# Nanobody variants against an Actinomadura Roadblock/LC7 domain-containing protein

Target sequence: MTEHDTVELIHLADDLGNGVVLRITGQDARSLEGTIEVASYFVSGSINTRVDREDLAAWEKVLDSLAQDDGGAAWREDQRATEIHLDLDDDRVHVAVVDRHSFLVTVELTIEVAEDWLEDHRERLTATRALLPE

Starting nanobody, numbered sequentially along the chain: EVQLVESGGGLVQAGGSLRLFCAASGFTVKDYLMAWLRQAPGKRREWVALIYKKGSTVYAKSVKDRFTISRDNAKNTVSLQMNSLKPEDTAIYFCAKVEENGSEADASWGQGTQVTVSS

All structures and outcomes here come from computation, and none has been measured in an experiment.

## The binder's three CDR loops

Step 1 makes T57S/V58L in CDR2 and is inferior to the starting design by the score. Position 57 loses a methyl group and position 58 gains a carbon. Neither version is placed reliably on the target, so there are no contacts to compare.

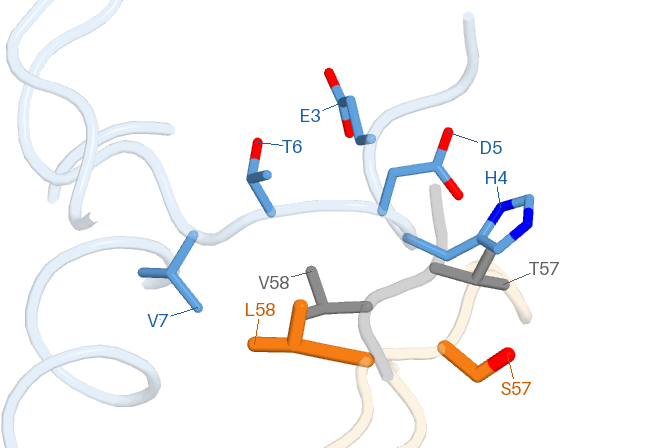
T57S/V58L near target Glu3 to Val7, with old side chains gray, new ones orange and target residues blue. Each close-up shows one of several predicted models, with close polar atoms joined by dashes; the text counts only contacts that most of the models share.

Step 2, S56R/V98Q, is predicted to impair binding. It adds a positive charge to CDR2 and a polar amide to the base of CDR3, and the binding mode stays uncertain.

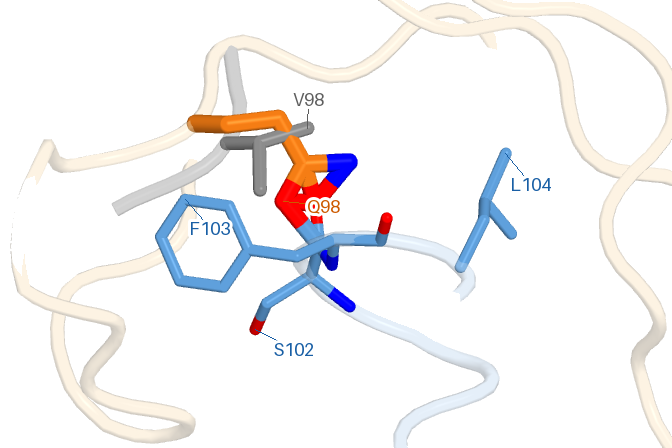
V98Q with target Ser102, Phe103 and Leu104, the old binder overlaid on the new pose.

In step 3, Y32H/L33W scores as inferior. CDR1 takes a smaller ring at 32 and a bulky indole at 33, but without a dependable complex the cause is unclear.

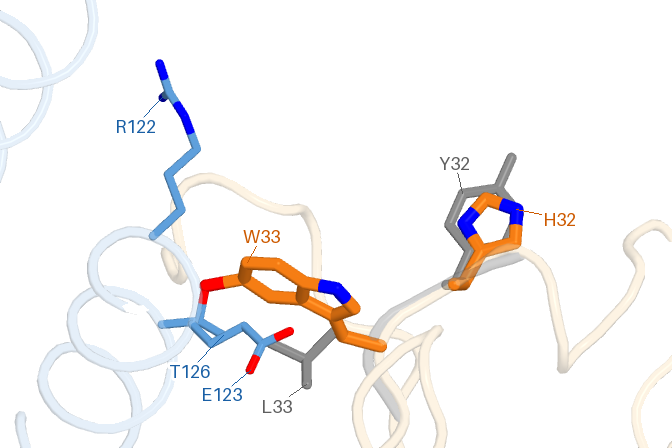
Y32H/L33W with target Arg122, Glu123 and Thr126, the old binder overlaid on the new pose.

Step 4 tries V98A/G102H, and predicted binding suffers. These replacements trim one CDR3 side chain and remove a flexible glycine, leaving the binder's placement unresolved.

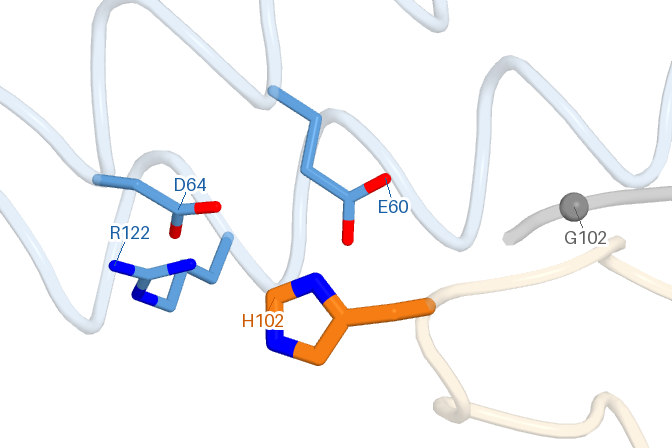
G102H with target Glu60, Asp64 and Arg122, the old binder overlaid on the new pose.

V58N/E100D, step 5, is inferior by the score. Binder position 58 becomes polar, while 100 keeps its negative charge on a shorter side chain. No trustworthy contacts emerge.

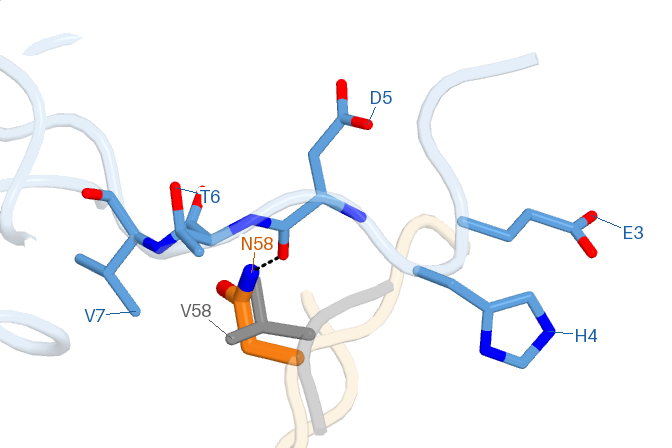
V58N beside target Glu3 to Val7.

Step 6 introduces Y52N/E99L and is predicted to impair binding. CDR2 gives up an aromatic ring and CDR3 an acid, with the model too uncertain to show which matters.

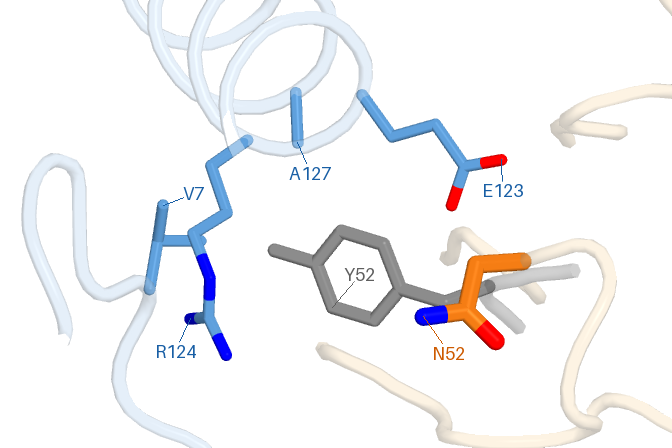
Y52N with target Val7, Glu123, Arg124 and Ala127.

With Y52Q/V58N, step 7 also comes out inferior. Amides take the place of a ring and a hydrophobic branch in CDR2, and the binder still has no settled orientation.

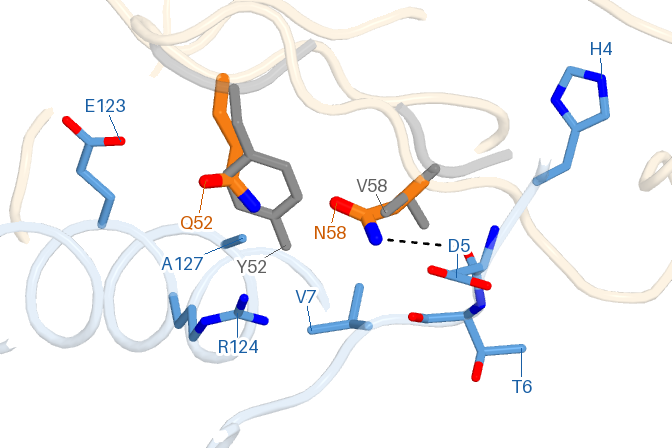
Y52Q/V58N with target His4 to Val7, Glu123, Arg124 and Ala127.

Step 8, L50D/Y52V, impairs predicted binding. An acid replaces a hydrophobic side chain and the nearby ring is removed, but no reliable contacts explain the result. The starting design remains the running best.

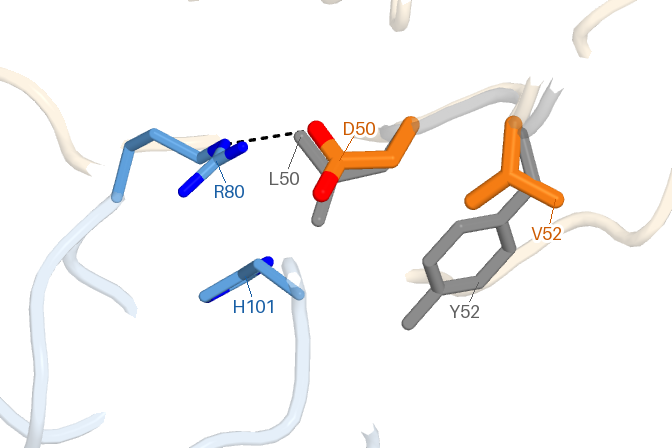
L50D/Y52V with target Arg80 and His101, the old binder overlaid on the new pose.

## CDR2 position 58 and the CDR3 loop

Step 9 makes V58S/E100T, which is superior by the score and becomes the running best. A credible complex now appears. Binder Ser58 hydrogen-bonds to the backbone of target Thr6 and rests against Thr6 and Val7, while binder Thr100 hydrogen-bonds to Thr126 on a target helix. Small hydroxyl side chains may fit these sites better than the amide and acid of step 5, though neither replacement is tested alone.

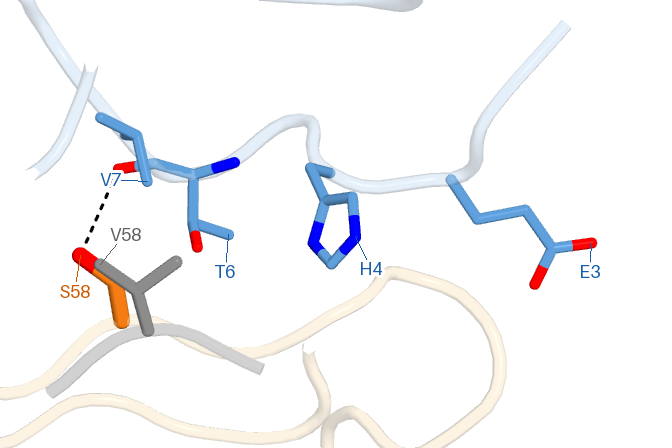
V58S with target Glu3, His4, Thr6 and Val7.

Step 10, S103G/E104R, is predicted to improve binding and is carried forward. Binder Gly103 keeps the backbone hydrogen bond that serine made to target Arg129, a contact that needs no side chain. At binder position 104, a salt bridge to target Arg53 gives way to an arginine lying against it, despite their like charges. Arginines can stack, and glycine may ease the loop's geometry, but the contacts do not clearly explain the gain.

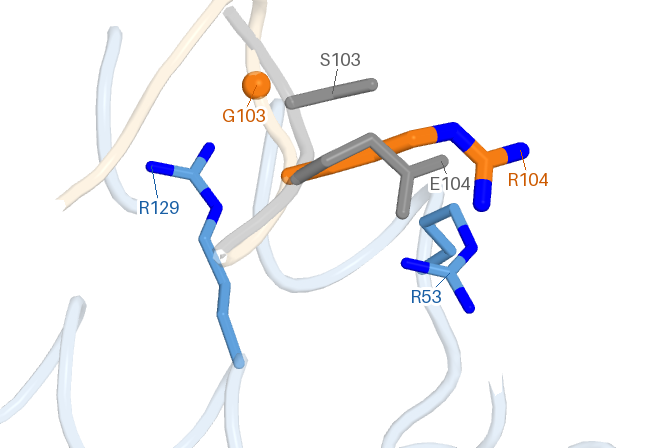
S103G/E104R with target Arg53 and Arg129.

In step 11, Y52N/G103Q is far inferior by the score. In the running best, Tyr52 lies against target Glu123 and Ala127, and the Gly103 backbone bonds to target Arg129. The variant cannot be placed with confidence. Losing the ring's broad contact with the helix is a plausible cause, although glutamine at 103 may contribute.

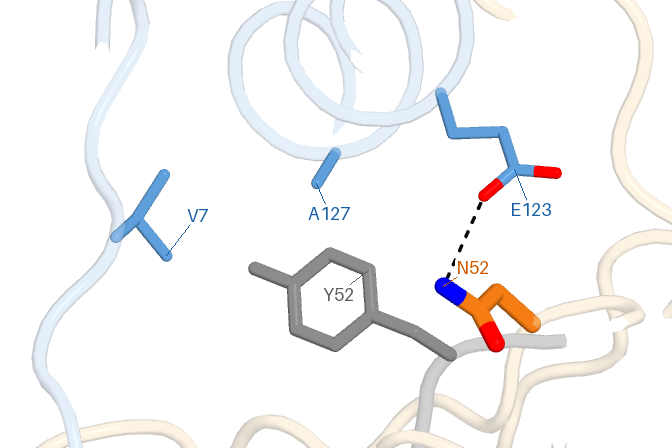
Y52N with target Val7, Glu123 and Ala127.

Step 12 tests S58Y/G103D and is predicted to impair binding. Binder Ser58, which in the running best now bonds to the backbone of target Asp5, becomes a ring contacting target Thr6, Val7 and Leu131. Binder Asp103 keeps the backbone bond to target Arg129 and adds another, plus packing, with Arg53. However, binder Tyr59 loses its backbone pairing with target Asp5, and binder Thr100 no longer leans on target Arg129. These losses seem to outweigh the new contacts.

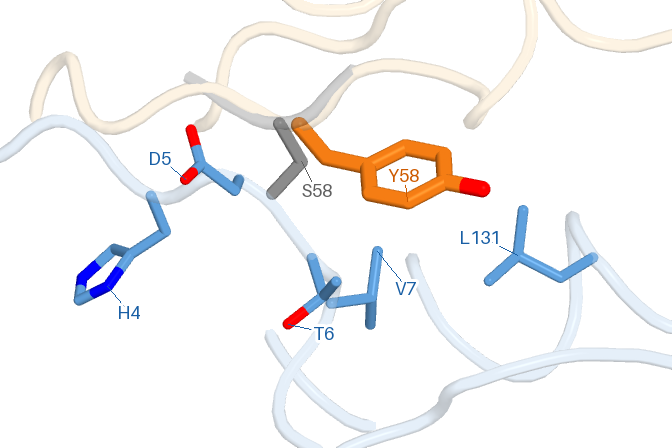
S58Y with target His4 to Val7 and Leu131.

## CDR2 and the target's N-terminal segment

L50V/T57S, step 13, scores as inferior. Binder Leu50 grazes target Val7 and Ala127, and binder Thr57 brushes target Asp5, whereas their smaller successors hold no steady contact. Elsewhere, binder Leu33 shifts from target Thr126 to Glu123, binder Tyr52 leaves target Ala127, and binder Tyr59 loses its backbone bond to target Asp5. Residues with only light contacts may therefore help position their neighbours.

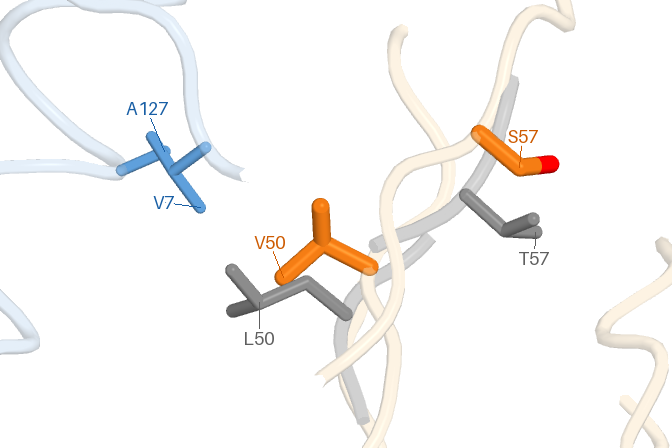
L50V/T57S with target Val7 and Ala127.

Step 14, K54D/S58V, is predicted to impair binding greatly, and the complex becomes uncertain. Restoring valine at 58 removes the hydroxyl available to the backbone of target Asp5. Binder Lys54 has no consistent partner in the running best, but reversing its charge could also be costly near an acidic surface.

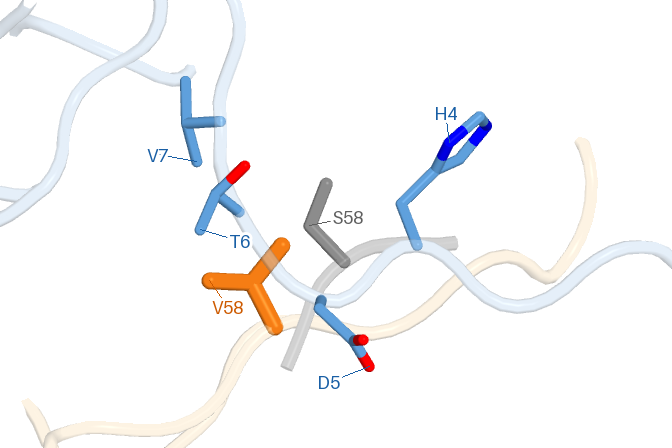
S58V beside target His4 to Val7.

Step 15 makes L50D/Y59R and is far inferior by the score. Beforehand, binder Leu50 lightly touches target Val7 and Ala127, and binder Tyr59 pairs backbones with target Asp5. Afterwards there is no dependable placement. A carboxylate probably suits those nonpolar neighbours poorly, and arginine, though able to make the same backbone bond, may support the local structure less well.

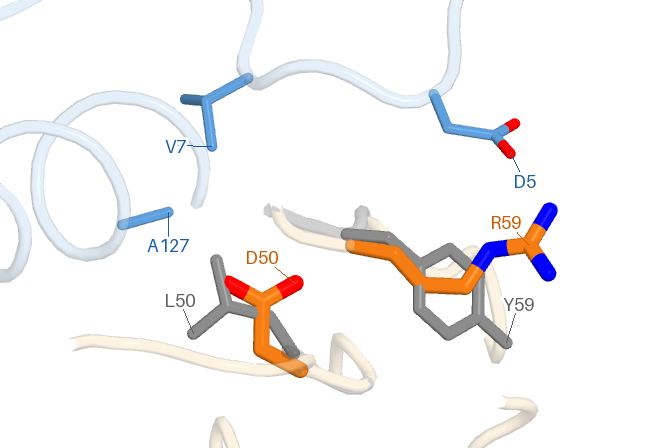
L50D/Y59R with target Asp5, Val7 and Ala127, the variant overlaid on the earlier design's pose.

In step 16, T57A/N101V is predicted to improve binding and becomes the running best. Binder Ala57 skims target Asp5 as threonine did, and position 101 has no lasting target contact before or after. The contact gained is next to 57, where binder Ser58 settles against target Val7. The benefit may be indirect, through loop shape, and cannot be assigned to either replacement.

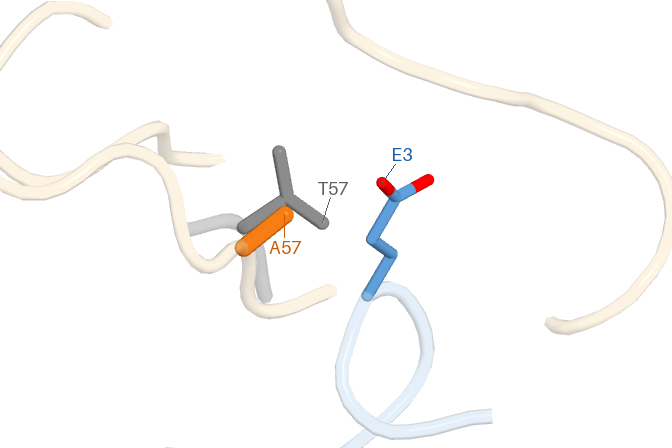
T57A with target Glu3.

## CDR1 and CDR2 at the target helix

Step 17, L33I/Y52N, is far inferior by the score. In the running best, Leu33 covers target Glu123, Thr126 and Ala127, and binder Tyr52 shares Glu123 and Ala127. The variant has no convincing binding mode. Isoleucine branches closer to the backbone and asparagine lacks the ring, so this joint patch probably fits the helix less well.

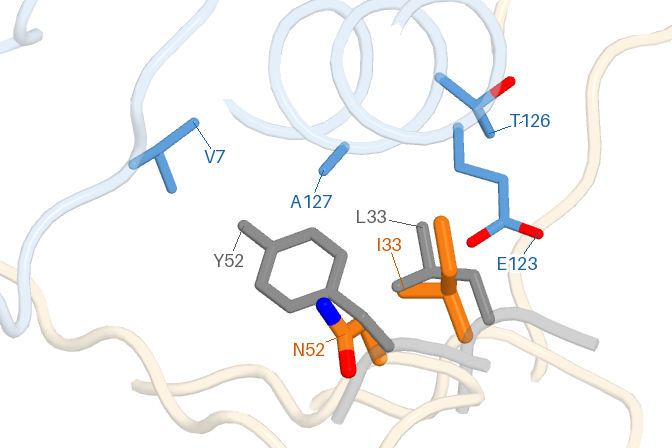
L33I/Y52N with target Val7, Glu123, Thr126 and Ala127.

## The whole interface

The overall best is the step 16 design, carrying T57A/V58S/E100T/N101V/S103G/E104R. It is far superior to the start by the score, and its interface is predicted with moderate confidence.

Final sequence: EVQLVESGGGLVQAGGSLRLFCAASGFTVKDYLMAWLRQAPGKRREWVALIYKKGSASYAKSVKDRFTISRDNAKNTVSLQMNSLKPEDTAIYFCAKVETVGGRADASWGQGTQVTVSS

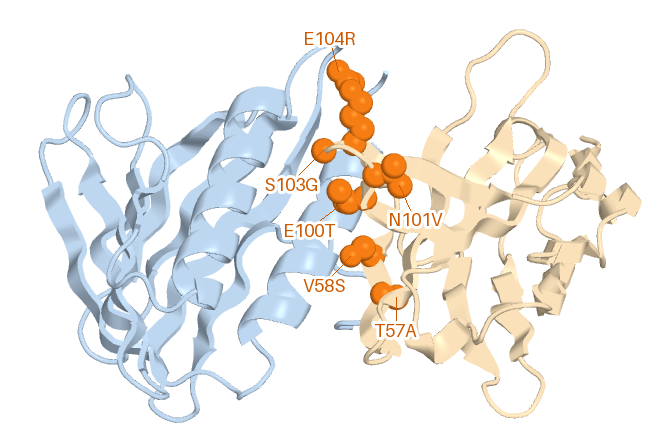
The final complex, with the target pale blue, the binder pale orange and side chains that differ from the start as orange spheres.

Along the target helix from Glu123 to Leu131, the predictions favor hydrophobic and aromatic cover from binder Leu33 and Tyr52, with framework Trp47 on target Leu131 and binder Ala105 on target Arg129 and Ala130. Hydrogen bonds complete this face, from binder Thr100 to target Thr126 and from the backbones of binder Lys53 and Gly103 to target Glu123 and Arg129, respectively.

At the target's N-terminal segment, they favor a small serine at binder position 58 and an intact backbone pairing between binder Tyr59 and target Asp5. Basic side chains suit the rim. In the final model, binder Lys54 and Arg104 form salt bridges with target Asp116 and Glu134, while binder Lys61 and Lys64 bond to the backbones of target Thr25 and His4.

The predictions disfavor variants that replace binder Leu33 or Tyr52, shorten or charge Leu50, put an acid at 54, or carry a side chain larger than serine at 58. Because every step pairs two replacements, these preferences for single positions remain inferences.